Mutating a helical minibinder against a DUF1795 domain-containing protein

The binder covered a surface made largely of loops on the DUF1795 domain-containing protein from Nonomuraea phyllanthi. Prolines and aromatic side chains lined these loops, with arginines on a neighbouring strand and helix. All structures and binding effects described here were computed by modelling, not measured.

Target sequence: MEKPDFGYAVHVPQGWDESLPDMKISPWETARFGDPADRRHNFTVYRAPTPPIWTASETAERVQARLKATGFGEFQITSAEIDGRAGTRLDGVKRDAGRTWAIRQYFVVAHDVCFTLGFGSFMPEEDDWLFTAMAERFEILALA

Starting binder, 69 residues: MEEVLKYLKNELKRVKDPLERSFILWAISEVEDFIGSGLDKDEELRRRFLAFLRRSYREFKRRRRLFQR

Folding the sequences together gives this model.
């Protein structure tokens, strides 16, 4: 699936639906994907303008601070490669009422924007292979 | 840059539209991080950062139109 207005392409599992972005939470959300038959997981893509002074790693650290303020913890930041480019992966969890919501976000800077691949799951061990495969298939389109 | 931050925080008190509030909150965060880095003391970097904020607002307005069709 190509998003030419935002300069990227994604591969989502068969049966997943796209919904309109929720720009109340972030003005830079571009698309939201999920399985209507199984609400345990989702995938959201952000495309934010980035000043030239911020790297993907610095962006991940800034997002971690915001997530911590909303109750997330147990963070890890690691290296990642997205569309052949050096990027950063942020993992974290939010534990509430006996449930654990795990997040995995990939950050990659290209063309003066930061693309963020935001994955979430209540069953992160079962979804690890899927999120890895989807991140590996993310494409940054050439500028027109 | 402290005047820009004050302006944005005052605008946040007045603006009720949830989408516009979302952009203002993002912009406040960007300005706070720029100030915290100490890079705001460089006149050239301040000019580039302000231009970046203006471009970002134009992009935000473009996105609103795209999703309202």

The binder's second helix lay against target M23, K24, P27 and W28 and reached target R62 and R66. Its third helix ran from target P49–P51, past W28 and R47, to F6 and P21. Each trial was made on, and compared with, the best design so far, called the template. Mutations always refer to the binder.

Trial 1. W26D and E59L together decreased predicted affinity. Binder W26 had rested against target P27 and W28; aspartate still touched P27 but traded the aromatic packing for a hydrogen bond to W28. Leucine at 59 met target W28 and P49 but could not form the glutamate's salt bridge to target R47. Either loss could have mattered, and the starting design remained the template.

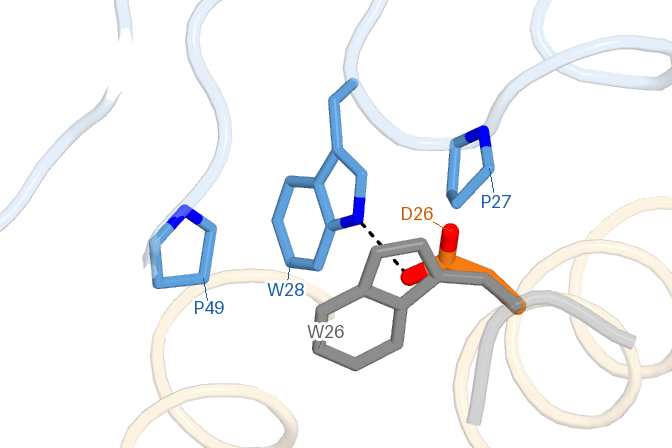
W26D beside target P27, W28 and P49, with the old side chain gray, the new one orange and target residues blue. Dashes in these pictures mark polar contacts in a single prediction; the text counts only contacts that most of the models share.

Trial 2. S29T with F60W left predicted binding about the same. Threonine touched target R66 without the serine's hydrogen bond. Binder F60 had spanned target M23, P27 and W28, whereas tryptophan contacted only W28, so the larger ring reached less of the loop. The contacts did not explain why these losses were tolerated. Neither mutation was kept.

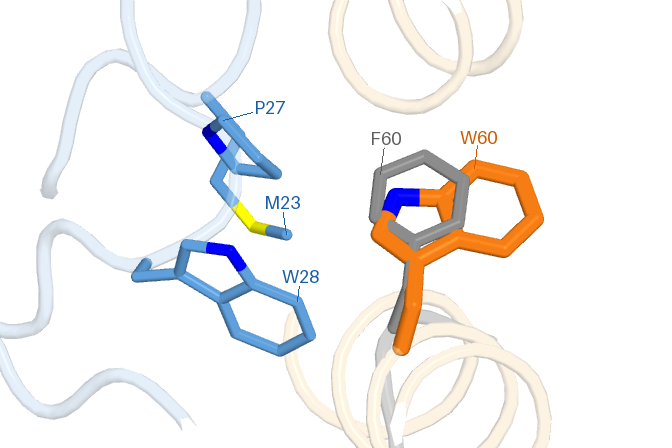
F60W with target M23, P27 and W28.

Trial 3. After S29N and L66K, predicted affinity was essentially unchanged. Position 29 again lost its hydrogen bond to target R66, and binder S22 lost one to the backbone of target K24. Lysine at 66 exchanged packing against target D5 and F6 for a salt bridge with D5, which may have offset the losses. The template stayed as it was.

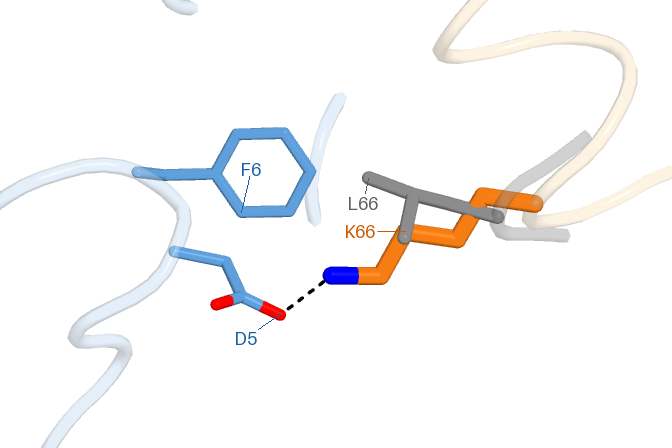
L66K beside target D5 and F6.

Trial 4. Combining F23V and S56M gave weaker predicted binding. Valine at 23 touched target P27 as well as W28, while methionine at 56 kept W28 but lost target P49. Although new contacts formed around target P49–P52, binder P18 and S22 both came away from target K24. This suggested a shift in how the helices sat, and the pair was discarded.

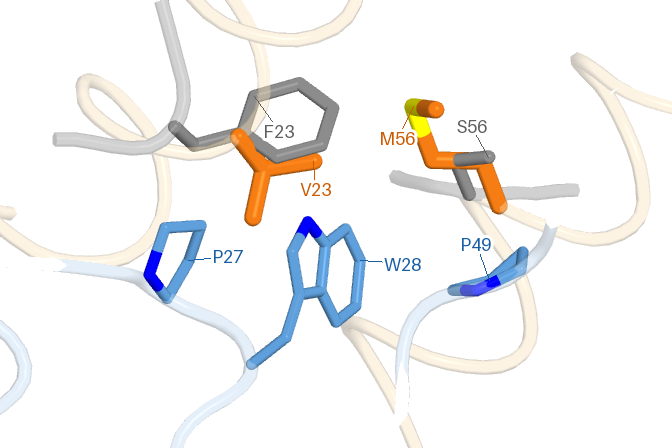
S56M and F23V with target P27, W28 and P49.

Trial 5. E30D increased predicted affinity. The glutamate had formed a salt bridge with target R62; aspartate, shorter by one methylene, lay against target W54 instead. Binder D33 and F49 also gained contact with W54. The shorter side chain probably let both helices settle around this tryptophan while keeping a negative charge near the target's arginines. E30D entered the template.

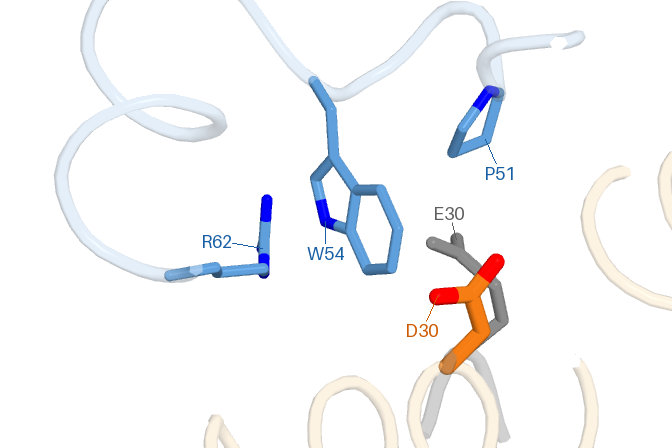
E30D with target P51, W54 and R62.

Trial 6. R63E made little difference to predicted binding. Binder R63 had hydrogen-bonded to the backbone of target W28 and R47, but placed its positive charge near that of R47. Glutamate replaced those bonds with a salt bridge to R47 and still touched target F6 and W28. Better charge pairing apparently just balanced what was lost, and the template kept arginine.

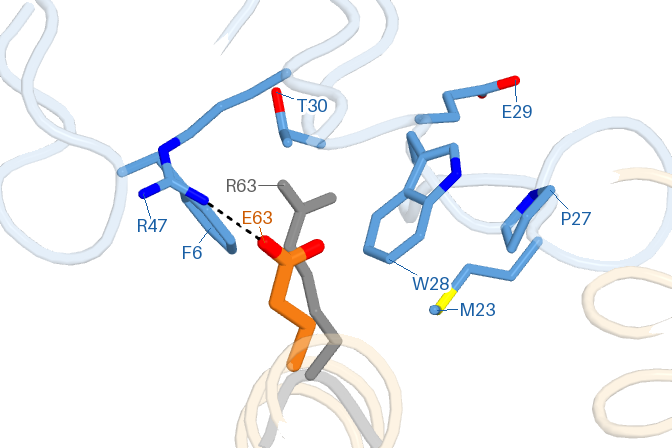
R63E among target F6, M23, P27, W28, E29, T30 and R47.

Trial 7. With L19V and L66I, predicted binding was stronger. Valine at 19 retained target M23 but lost K24, and isoleucine at 66 covered target D5 and F6 as leucine had. Binder F67 gained contact with target T30, while binder S22 lost its hydrogen bond to the K24 backbone. These modest changes did not clearly explain the gain or single out either mutation. Both were carried forward.

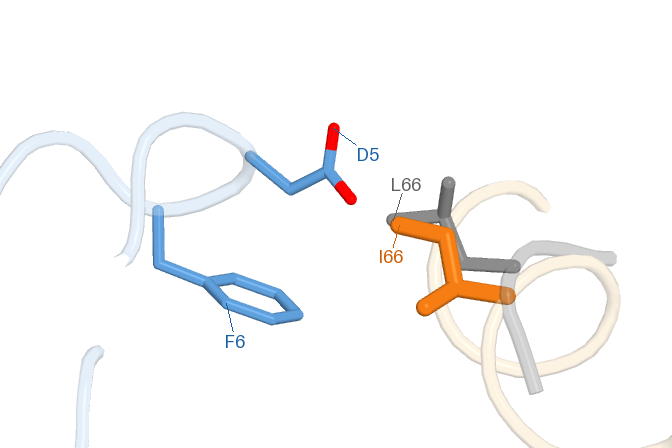
L66I beside target D5 and F6.

Trial 8. R55Q lowered predicted affinity. Binder R55 had only grazed target T50 and D112, and glutamine made no lasting contact. Binder E59 also lost its packing against target P49. Because electrostatic attraction acts beyond direct contact, the arginine may have benefited from lying near the acidic D112. It stayed in the template.

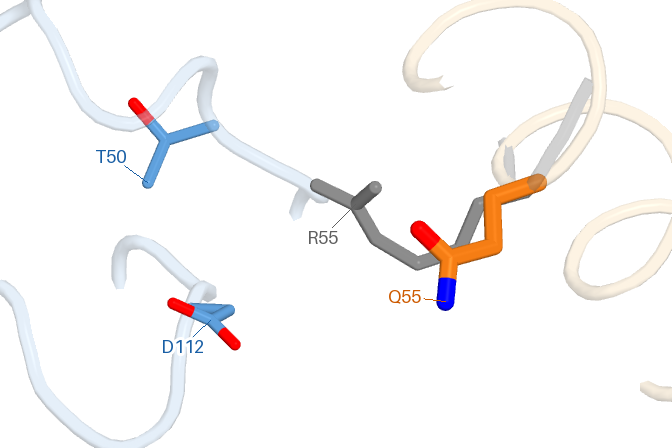
R55Q near target T50 and D112.

Trial 9. K6A, E59L and R63N together left predicted affinity about level. Binder position 6 had no stable target contact before or after. Leucine at 59 gave up the salt bridge to target R47, and asparagine at 63 lost the arginine's backbone hydrogen bonds. New contacts, from binder W26, R55 and R64 to target P49, T50 and M23 respectively, may have compensated. None of the mutations was retained.

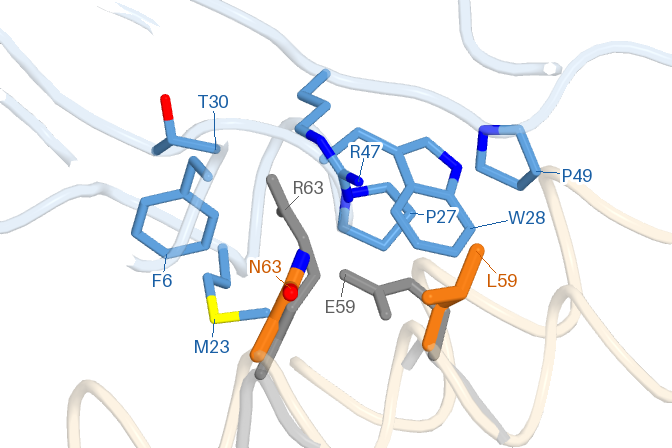
R63N and E59L among target F6, M23, P27, W28, T30, R47 and P49.

Trial 10. R55L weakened predicted binding and was not kept. Like glutamine, leucine lost the light contact with target T50 and D112, and binder E59 again slipped off target P49. A polar and a hydrophobic replacement had now behaved alike, suggesting that the position depended on arginine's charge or reach.

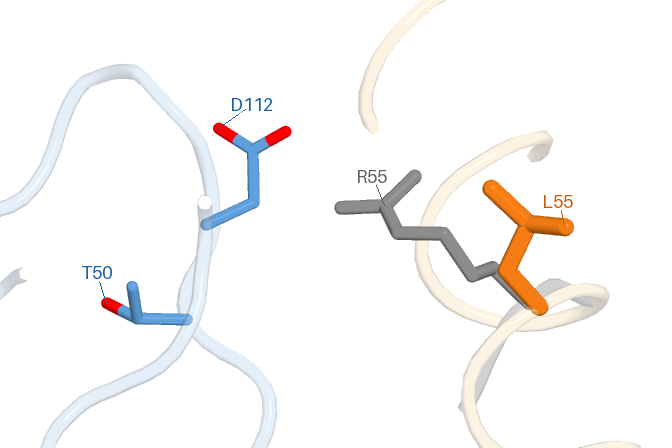
R55L near target T50 and D112.

Trial 11. R63A raised predicted affinity. Arginine had packed against target F6 and W28 and hydrogen-bonded to the backbone of target P27, W28, E29 and R47. Alanine merely brushed target F6 and M23, while binder R55 gained a hydrogen bond to the target T50 backbone. Confining a long, charged side chain here may have cost more than its bonds repaid. Since glutamate had brought no gain, nor asparagine in combination, small size seemed the likelier advantage than removal of positive charge alone. R63A joined the template.

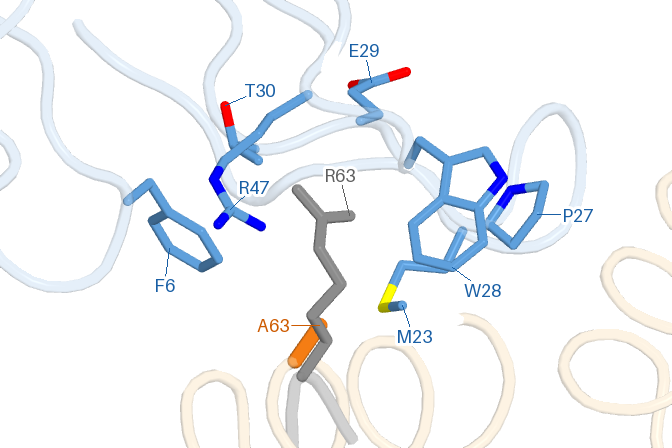
R63A among target F6, M23, P27, W28, E29, T30 and R47.

Trial 12. When S29D, D30V and F49L were introduced, predicted affinity decreased. In this template, binder D30 both touched target W54 and paired with target R62, F49 lay on target P51 and W54, and S29 grazed target R66. None of the replacements held a stable contact. Binder F34 also left target I53, and binder R55 lost its hydrogen bonds to the target backbone. This whole end of the interface appeared to loosen, and the set was rejected.

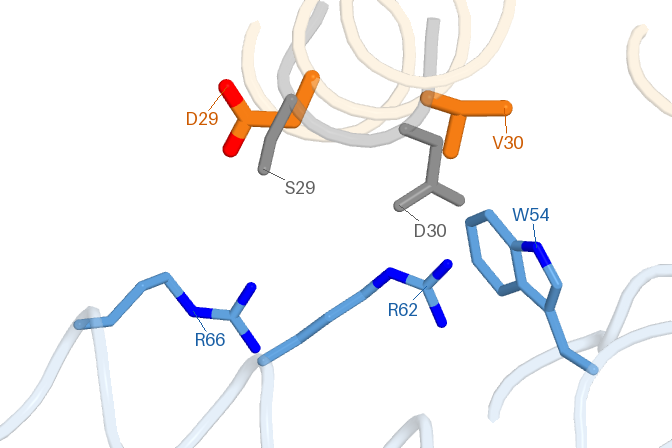
D30V and S29D with target W54, R62 and R66.

Trial 13. S22V with S56V made predicted binding far weaker. Valine at 22 still touched target K24 but lacked the serine's hydrogen bond to the target M23 backbone. Valine at 56 kept the contacts with target W28 and P49. Elsewhere, the second helix gained contacts with target P27 and R66, while binder F49 lost target P51. The missing hydroxyl or the added bulk may have been responsible, though neither mutation was tested alone. The template kept both serines.

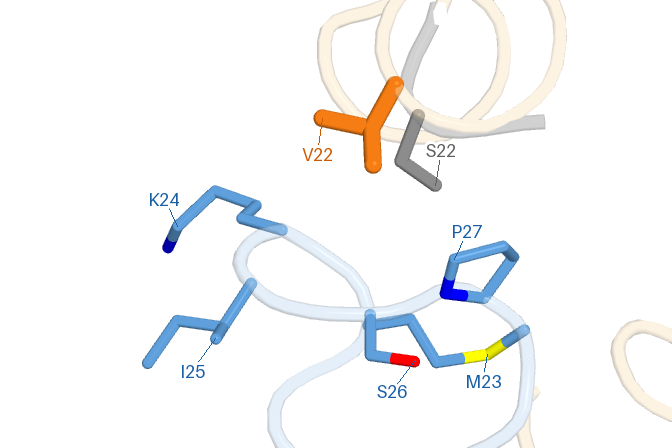
S22V beside target M23, K24, I25, S26 and P27.

Trial 14. F60Q and R62H reduced predicted affinity. Glutamine at 60 stayed against target P27 and W28 and hydrogen-bonded to the P27 backbone, but lost target M23. Histidine at binder position 62 removed a like charge near target R47, along with a hydrogen bond to the target D5 backbone. Binder R55 also lost its bond to target T50, and binder E59 its packing on W28. The losses apparently outweighed the gains, and neither mutation was adopted.

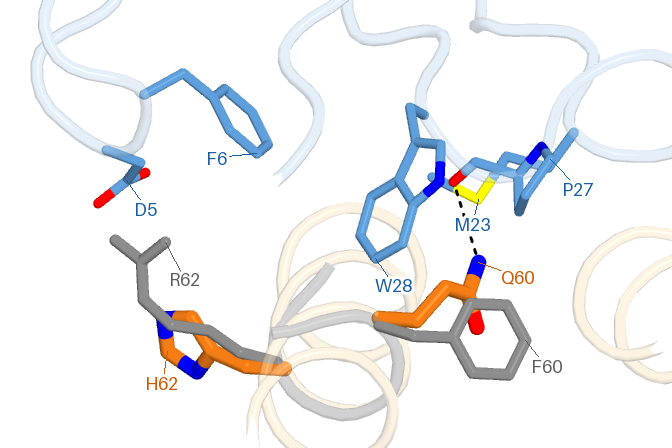
F60Q and R62H with target D5, F6, M23, P27 and W28.

Trial 15. R48S, Y57W and F67I produced stronger predicted binding. Position 48 only skimmed target P52 in either form, and neither residue at 57 held a target contact. Isoleucine at 67 kept target F6 and P21 and exchanged T30 for M23. Farther away, binder S29 gained a hydrogen bond and D33 a salt bridge to target R66, although D33 left target W54 and binder S56 left target W28. Closer engagement of R66 may have helped, but no single mutation could be credited. All three entered the template.

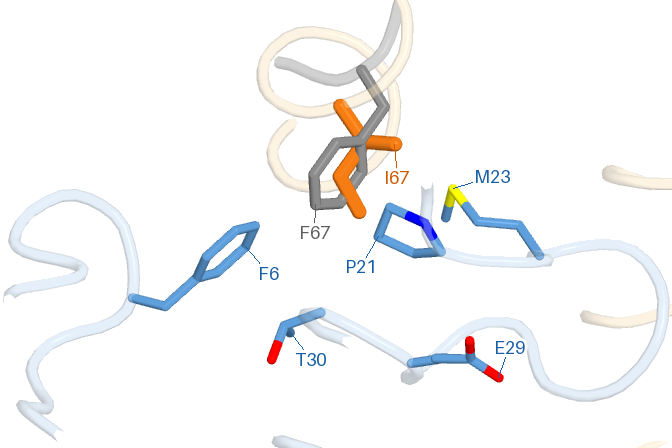
F67I with target F6, P21, M23, E29 and T30.

Trial 16. A63R, I66L and I67F, which restored three starting residues, decreased predicted affinity. Arginine regained hydrogen bonds to the backbone of target W28 and R47, but again brought like charges together. Leucine at 66 lost target D5, while phenylalanine at 67 touched the same residues as isoleucine. Binder R55 and R62 lost hydrogen bonds to the target backbone, and binder R64 left target M23. The result agreed with trial 11 without isolating position 63, and the template was unchanged.

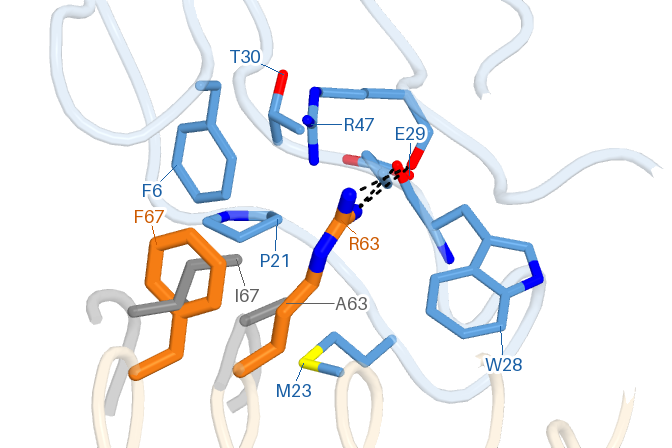
I67F and A63R among target F6, P21, M23, W28, E29, T30 and R47.

The best design was the template from trial 15, carrying L19V, E30D, R48S, Y57W, R63A, L66I and F67I. Its predicted binding was far stronger than that of the starting design, and its interface was modelled with confidence.

Final binder: MEEVLKYLKNELKRVKDPVERSFILWAISDVEDFIGSGLDKDEELRRSFLAFLRRSWREFKRARRIIQR

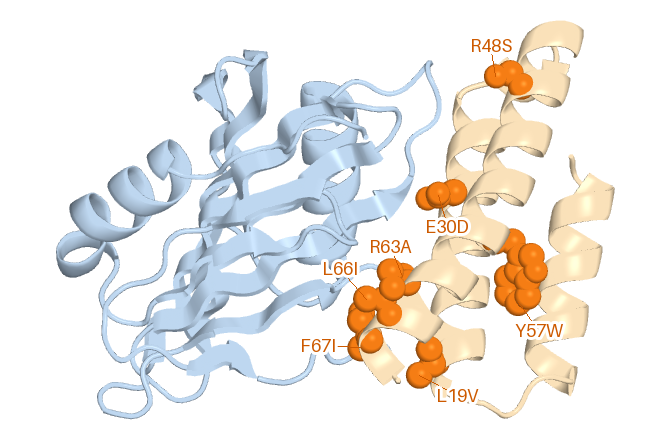
The whole final complex, with the target pale blue, the binder pale orange and side chains that differ from the start as orange spheres.

Overall, the predictions favored a hydrophobic face laid along the target's loops. Binder F23, W26 and F60 surrounded target W28, while binder F34, F49 and F52 covered the stretch from target P49 to W54. Branched aliphatic residues suited binder position 19, against target M23, and positions 66 and 67, against target F6. Where these positions were tested, however, it was always alongside other mutations.

Around that face, the predictions favored complementary polar groups: binder D30, D33 and S29 toward target R62 and R66, binder E59 toward target R47, and binder R55 toward target T50 and D112. Single mutations gave the firmest support to a short acid at 30, arginine at 55 and alanine at 63. The changes to avoid were neutral replacements at 55 and, on the evidence of combined mutations, larger residues in place of the serines at 22 and 56 or loss of the aromatic rings at 23, 26, 49 and 60.